Student: What are the two sequences?

Tutor: The target is a HEXXH motif-containing protein from Thalassobaculum litoreum: MLNDILDARAVRIDDADVYFSPWRGTARPASGFLHAVFVFSIVMQFLKTAYLAGKEQGGSLEDRIRLEQARLEHAVDGTTQLIKRIGLDWLENLVFDNLNRALQEVRQHG

The starting design is a 93-residue minibinder: MSKLKKILKEYKKEYKKNGKNKKLDKKVIKFAKKNIDKFTEEDIFAIVDLVEDDESSNVALILLLIVVLKFSGGKNPSIKELLEELEKKLENQ

Here is the predicted structure of the unmutated complex.
Amino acid sequence: MLNDILDARAVRIDDADVYFSPWRGTARPASGFLHAVFVFSIVMQFLKTAYLAGKEQGGSLEDRIRLEQARLEHAVDGTTQLIKRIGLDWLENLVFDNLNRALQEVRQHG
Amino acid sequence: MSKLKKILKEYKKEYKKNGKNKKLDKKVIKFAKKNIDKFTEEDIFAIVDLVEDDESSNVALILLLIVVLKFSGGKNPSIKELLEELEKKLENQ
Repeated sequence: MLNDILDARAVRIDDADVYFSPWRGTARPASGFLHAVFVFSIVMQFLKTAYLAGKEQGGSLEDRIRLEQARLEHAVDGTTQLIKRIGLDWLENLVFDNLNRALQEVRQHG
Repeated sequence: MSKLKKILKEYKKEYKKNGKNKKLDKKVIKFAKKNIDKFTEEDIFAIVDLVEDDESSNVALILLLIVVLKFSGGKNPSIKELLEELEKKLENQ
């Protein structure tokens, strides 16, 4: 998904740069780190949407949302550094629009 | 074990054995679209597990996006655009 967009616009990410990934518990090449941030921002939106739709049973969804919140929050500094280093406004908007949606409280709709 | 979890288990087994299968991809997505209102918490976690197994899986990402759109009432233009792009890519693989 994100990698296809980058390839289509001839964007190269320098994978000599490494960033700590909360999902793997280790450093990852920049492209893998950024991809994980993008994908798990969508996972967070998915979990919150399911929670608001009443899919919670016994607190397990709430616990997972708290975990993914902490992981995404931990990744913010690395994401900021990487996006500033790449220096493309459209990529910054794409990544941070998605990340900010994931970290914001989602209003309940009937 | 939920029906979706069983289907995803068989999907992963077939994918490991024979690789990409466009017909199976479409079958999984069609099942999810047809049964999305009946998904339980176990089904929600089964989709997340599929993503964690392969972060690059177009099928897994499509499953995430259809659920987000369904339960948000279709009011997320960015998610709708991502879903359309992934479904087009799936048709062209």

Student: What is the site like?

Tutor: It is mostly helical. One target helix presents greasy Val39, Phe40, Ile42, Val43 and Phe46, flanked by Lys55 and Gln57 in a loop, Arg64, and Met1 at the chain's start. The binder meets it with its third, fourth and fifth helices. Every structure and outcome here is a prediction, with nothing measured. Each step is compared with the parent sequence, the best design so far.

Student: What does F39Y+I44S+E55F+L86A do?

Tutor: It gives a large predicted loss. The binder's loop residue Glu55 pairs with target Arg28 and hydrogen-bonds to His35, while Phe55 finds no lasting partner. Binder Ser44 loses target Ala50, and Tyr39 trades a backbone bond to target Lys55 for contact with Ala50. Lost polar links may matter, but four edits share the blame.

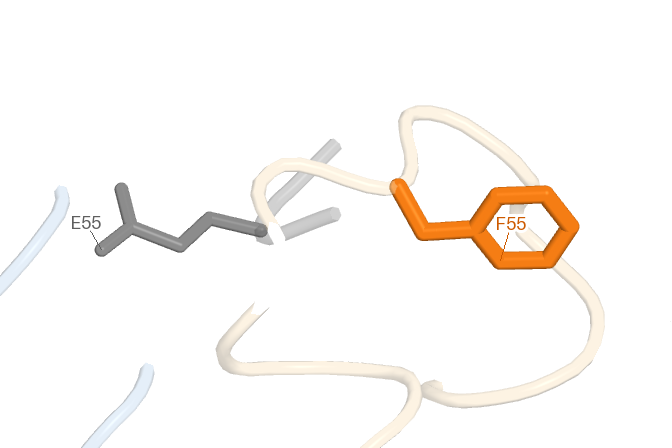
E55F, with the old binder laid onto the new pose and no target residue near enough to draw; close-ups show old side chains gray, new ones orange and target residues blue. The close-ups each come from a single predicted structure, whose polar contacts are dashed; a bond that most other predictions lack is treated as absent in the text.

Student: And F71V+S78N?

Tutor: This pair comes out far behind in the prediction. In the binder's fourth helix, Phe71 spans target Thr49, Ala53 and Lys55, whereas valine reaches only Thr49. Binder Asn78 gains a hydrogen bond to target Asp97, which perhaps cannot repay the lost coverage.

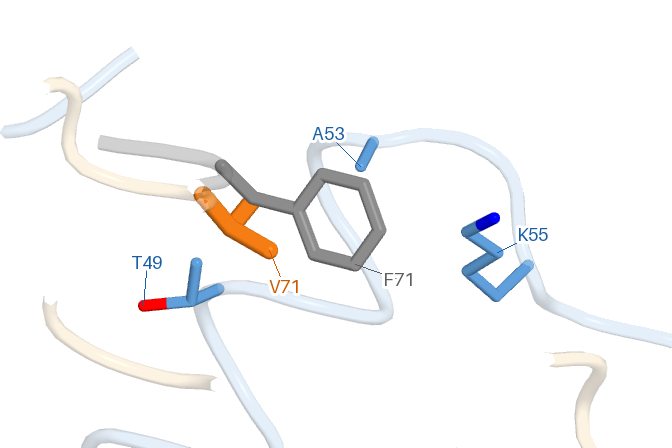
F71V beside target Thr49, Ala53 and Lys55.

Student: What about E55T?

Tutor: It is computed to be favorable and joins the parent sequence. Binder Thr55 gives up the salt bridge to target Arg28, keeps the backbone bond to His35, and rests against Val39 instead of Phe40. A compact side chain may suit this greasy edge better than glutamate or phenylalanine.

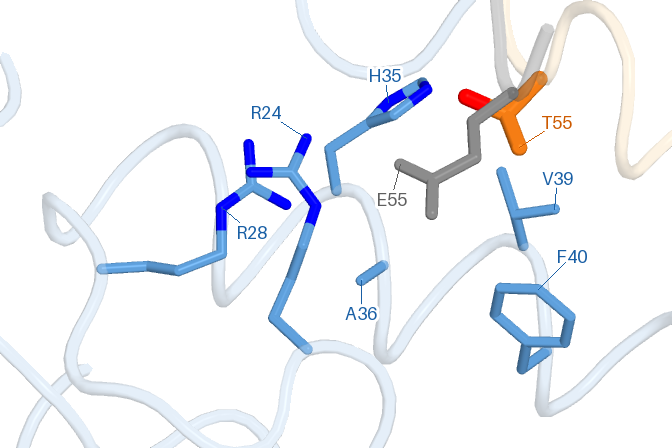
E55T near target Arg28, His35, Val39 and Phe40.

Student: How does E41L+V48F+E52W+K75Q fare?

Tutor: The predicted loss is large, and the binder shifts position. Binder Leu41 lacks the glutamate's hydrogen bonds to the backbone of target Gln57 and Leu61, and Trp52 cannot pair with target Arg64. Two backbone bonds to target Lys55 also go. Binder Phe48 and Gln75 add contacts, but the extra bulk in the third helix may unseat it.

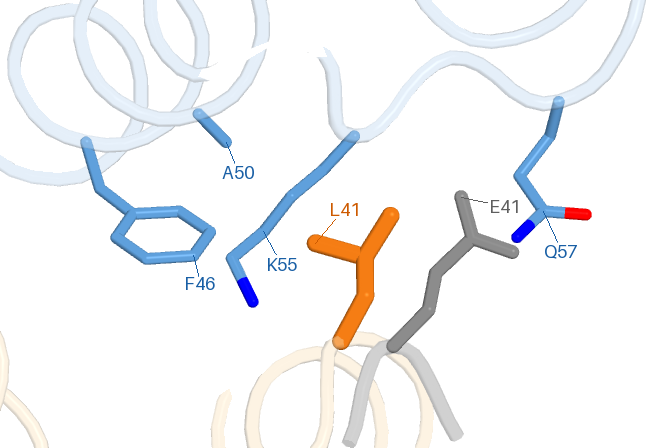
E41L, old binder overlaid on the new pose, with target Phe46, Ala50, Lys55 and Gln57.

Student: What happens with V48A?

Tutor: It is computed to be unfavorable. Binder Val48 sits against target Phe46, while alanine only grazes Phe46, Leu47 and Arg64. Removing two methyl groups probably loosens the hydrophobic center, despite a new salt bridge from binder Asp49 to target Arg64.

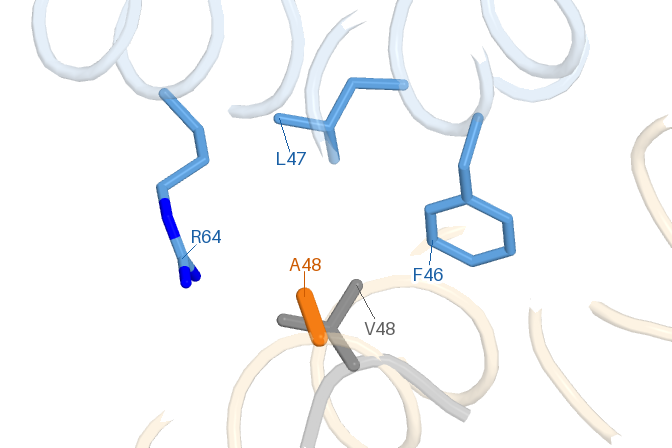
V48A with target Phe46, Leu47 and Arg64.

Student: And V48A+F71L?

Tutor: Together they come out far behind in the prediction, with a changed pose. Binder Ala48 moves to target Phe40, and Leu71 meets target Gln45, Phe46 and Thr49 but leaves Ala53 and Lys55. Since V48A alone costs less, the ring at binder position 71 seems to help hold the pose.

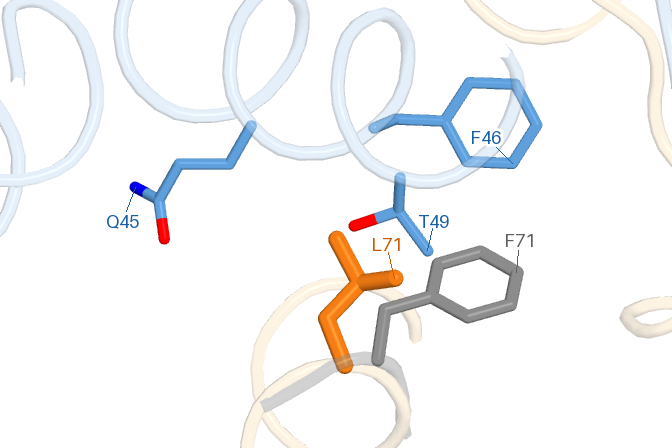
F71L, old binder overlaid on the new pose, with target Gln45, Phe46 and Thr49.

Student: What does F45L do?

Tutor: It brings a predicted loss. In the binder's third helix, Leu45 touches the same target residues as phenylalanine: Ser60, Leu61 and Arg64. Those partners don't explain the result, though a flat ring may cover them more fully.

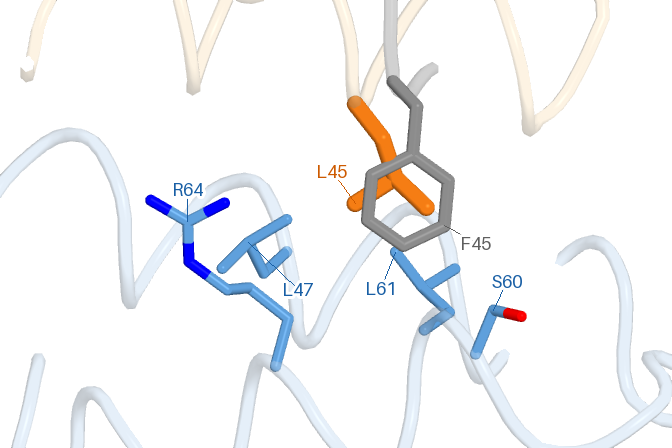
F45L among target Leu47, Ser60, Leu61 and Arg64.

Student: How about E41T?

Tutor: That is computed to be strongly unfavorable. Binder Thr41 bonds to the backbone of target Lys55 and Gln57 but loses target Leu61, and binder Thr55 lets go of target His35 and Val39. Threonine may tug the helix into a poorer fit. Removing a negative charge near target Glu56 is not enough.

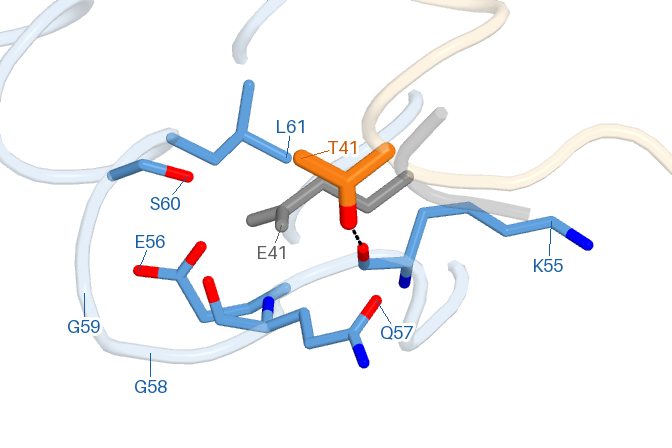
E41T beside the target stretch from Lys55 to Leu61.

Student: What comes of E41Y+L61I+L65F+K89S?

Tutor: The set comes out behind in the prediction, and the pose moves. Binder Tyr41 turns toward target Phe46, Ala50, Ala53 and Lys55, and two backbone bonds to Lys55 vanish. Binder Ile61 keeps its partners and Phe65 gains some, while Ser89 drops the salt bridge to target Asp4. No single cause can be picked out.

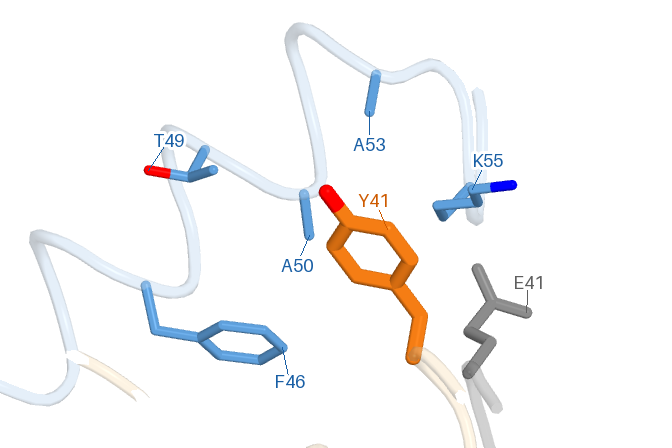
E41Y, old binder overlaid on the new pose, with target Phe46, Ala50, Ala53 and Lys55.

Student: And V68M+K89I?

Tutor: This is a predicted gain, and both edits are carried forward. In the binder's fourth helix, Met68 keeps target Gln45 and Phe46 and extends to Thr49. In the fifth, Ile89 swaps a salt bridge with target Asp4 for close contact with Asp4 and Ile5, while binder Asn58 now hydrogen-bonds to Asp4. Wider nonpolar coverage plausibly helps, though neither edit is isolated.

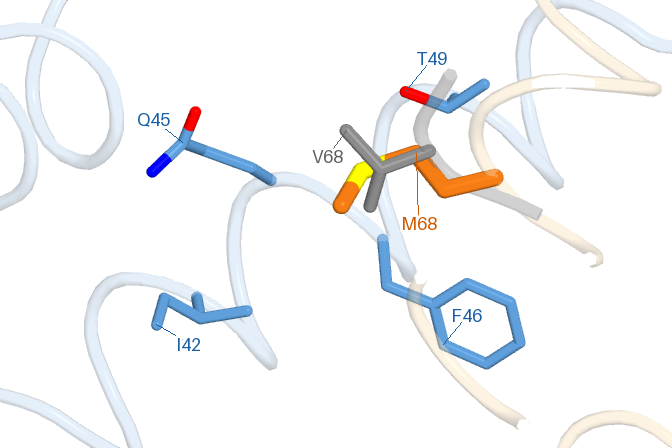
V68M with target Ile42, Gln45, Phe46 and Thr49.

Student: What about I44W+E52V+M68W+E85W?

Tutor: They are computed to be highly unfavorable. Binder Trp44 loses target Phe46 and Ala50, and Trp68 exchanges target Thr49 for Ile42. Binder Val52 and Trp85 forfeit salt bridges to target Arg64 and Arg9, respectively. The rings may be too big around Phe46, and the lost charge pairs could add to the cost.

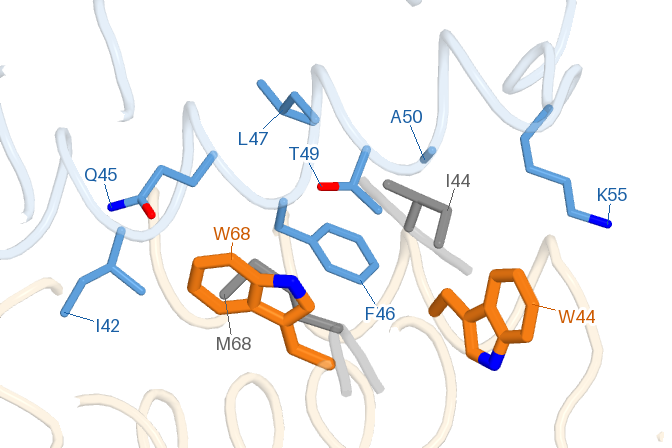
M68W and I44W around target Ile42, Phe46, Thr49, Ala50 and Lys55.

Student: How does F45L+N58I do?

Tutor: It falls far behind in the prediction. Binder Leu45 again keeps the same partners, but Ile58 cannot make the asparagine's hydrogen bond to target Asp4. That may deepen the loss seen with F45L alone, although the parent sequence has changed since then.

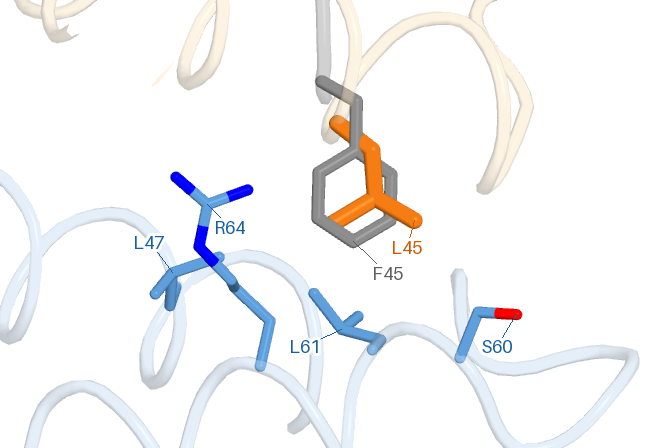
F45L facing target Leu47, Ser60, Leu61 and Arg64.

Student: What does T40R+E52R+L65I+M68F give?

Tutor: A large predicted loss. Binder Arg52 puts a positive charge near target Arg64 and Arg71, so repulsion likely replaces the salt bridge. Binder Phe68 also misses target Thr49, and neither Arg40 nor Ile65 engages the target, so the blame may be shared.

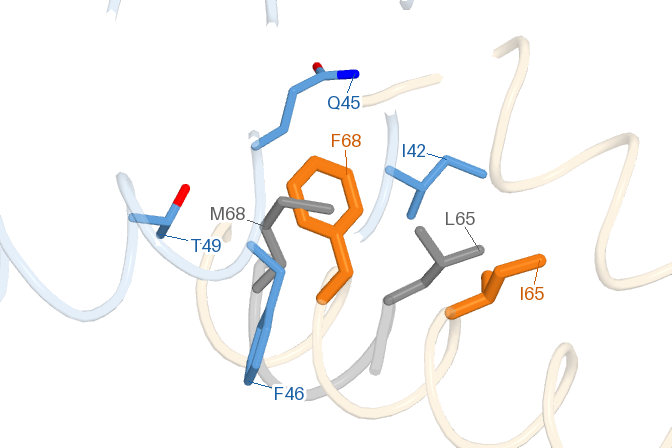
M68F and L65I near target Ile42, Gln45, Phe46 and Thr49.

Student: And N58L+L61F+L65G+I79L?

Tutor: The combination is computed to be unfavorable. Binder Leu58 merely brushes target Met1 and Asp4, without the hydrogen bond. Binder Phe61 adds target Val39, but Gly65 and Leu79 give up faint contacts. Again, a loss accompanies removal of the bond to Asp4, which suggests it is useful.

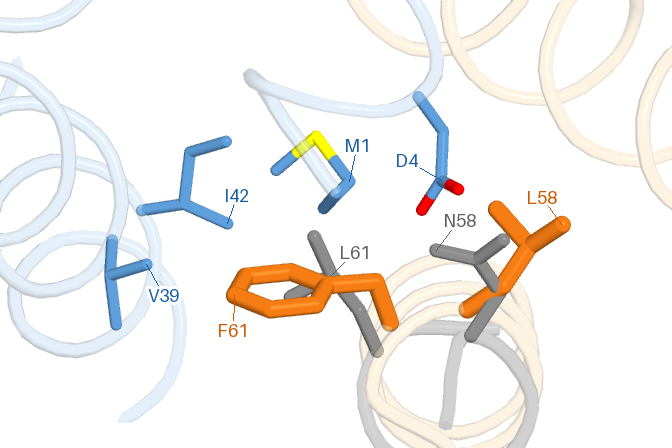
L61F and N58L with target Met1, Asp4, Val39 and Ile42.

Student: What happens with L61G+E85R?

Tutor: The prediction is essentially unchanged, and the parent sequence stays. Binder Gly61 loses target Ile42 and hardly reaches Met1, while Arg85 loses the salt bridge to target Arg9. The contacts don't explain why this costs nothing; perhaps these positions are peripheral.

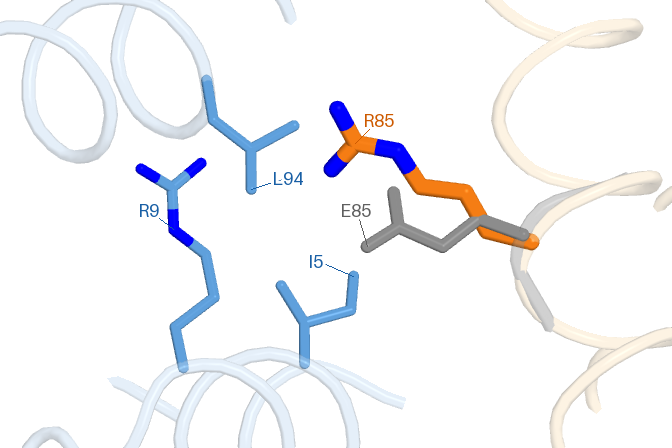
E85R near target Ile5, Arg9 and Leu94.

Student: How about L65F?

Tutor: It comes out level in the prediction and is not kept. Binder Leu65 just skims target Ile42, whereas phenylalanine lies against both Met1 and Ile42. Binder Leu61 loses Ile42 in turn, so the ring may simply take over a neighbor's role.

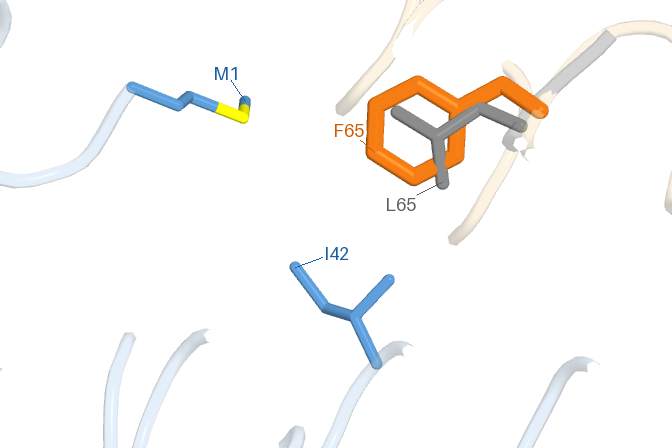
L65F with target Met1 and Ile42.

Student: And E41G+L65F+N76D+S78Y?

Tutor: These come out ahead in the prediction and become part of the parent sequence. Binder Asp76, in a loop, gains a salt bridge to target Arg101. Where binder Ser78 only bonded to Arg101, Tyr78 lies across target Asp97, Asn98 and Arg101 and hydrogen-bonds to Asn98. Binder Gly41 sheds the charge near target Glu56, along with a bond to Gln57. As L65F alone is neutral, the gain probably involves the other three, but none is isolated.

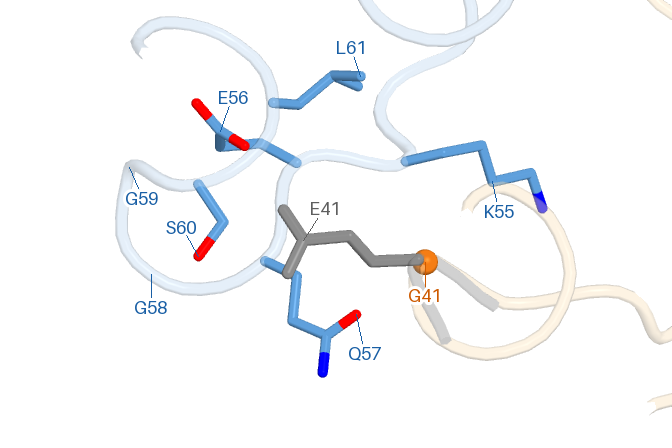
E41G beside the target stretch from Lys55 to Leu61.

Student: Which design is best overall?

Tutor: That one, carrying E41G+E55T+L65F+V68M+N76D+S78Y+K89I. It comes out far ahead of the start, with a confidently predicted interface.

Its sequence is: MSKLKKILKEYKKEYKKNGKNKKLDKKVIKFAKKNIDKFTGEDIFAIVDLVEDDTSSNVALILLFIVMLKFSGGKDPYIKELLEELEKILENQ

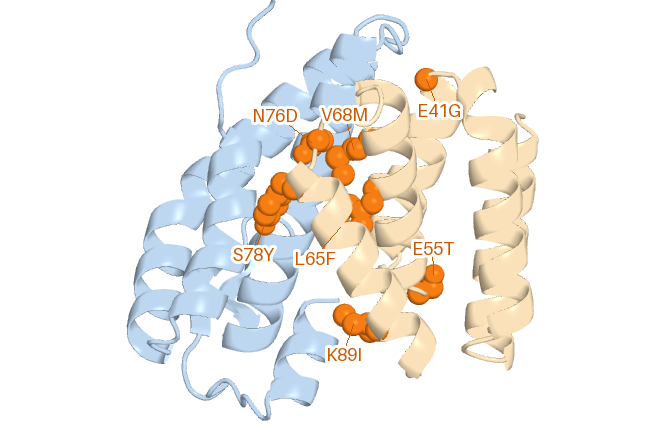
The final complex, target pale blue and binder pale orange, with side chains that differ from the start as orange spheres.

Student: So what does this target want?

Tutor: The predictions favor a snug hydrophobic ring around target Phe46, made of binder Ile44, Ile47, Val48, Leu64, Val67 and Met68. They favor aromatic side chains on either side: binder Phe45 against target Leu61 and Arg64, and Phe71 against target Ala53 and Lys55.

At the rim, the favored design has an acid at binder position 52 for target Arg64, a hydrogen-bond donor at 58 for target Asp4, and a small threonine at 55. It also has a nonpolar residue at 89 by target Ile5, and an acid at 76 and tyrosine at 78 by target Arg101. Apart from the threonine, the rim evidence comes from combined edits.

The predictions argue against shrinking binder positions 45 and 48 and against threonine at 41. Less certainly, they disfavor shrinking 71, large rings at 44 and 68, and a positive charge facing target Arg64.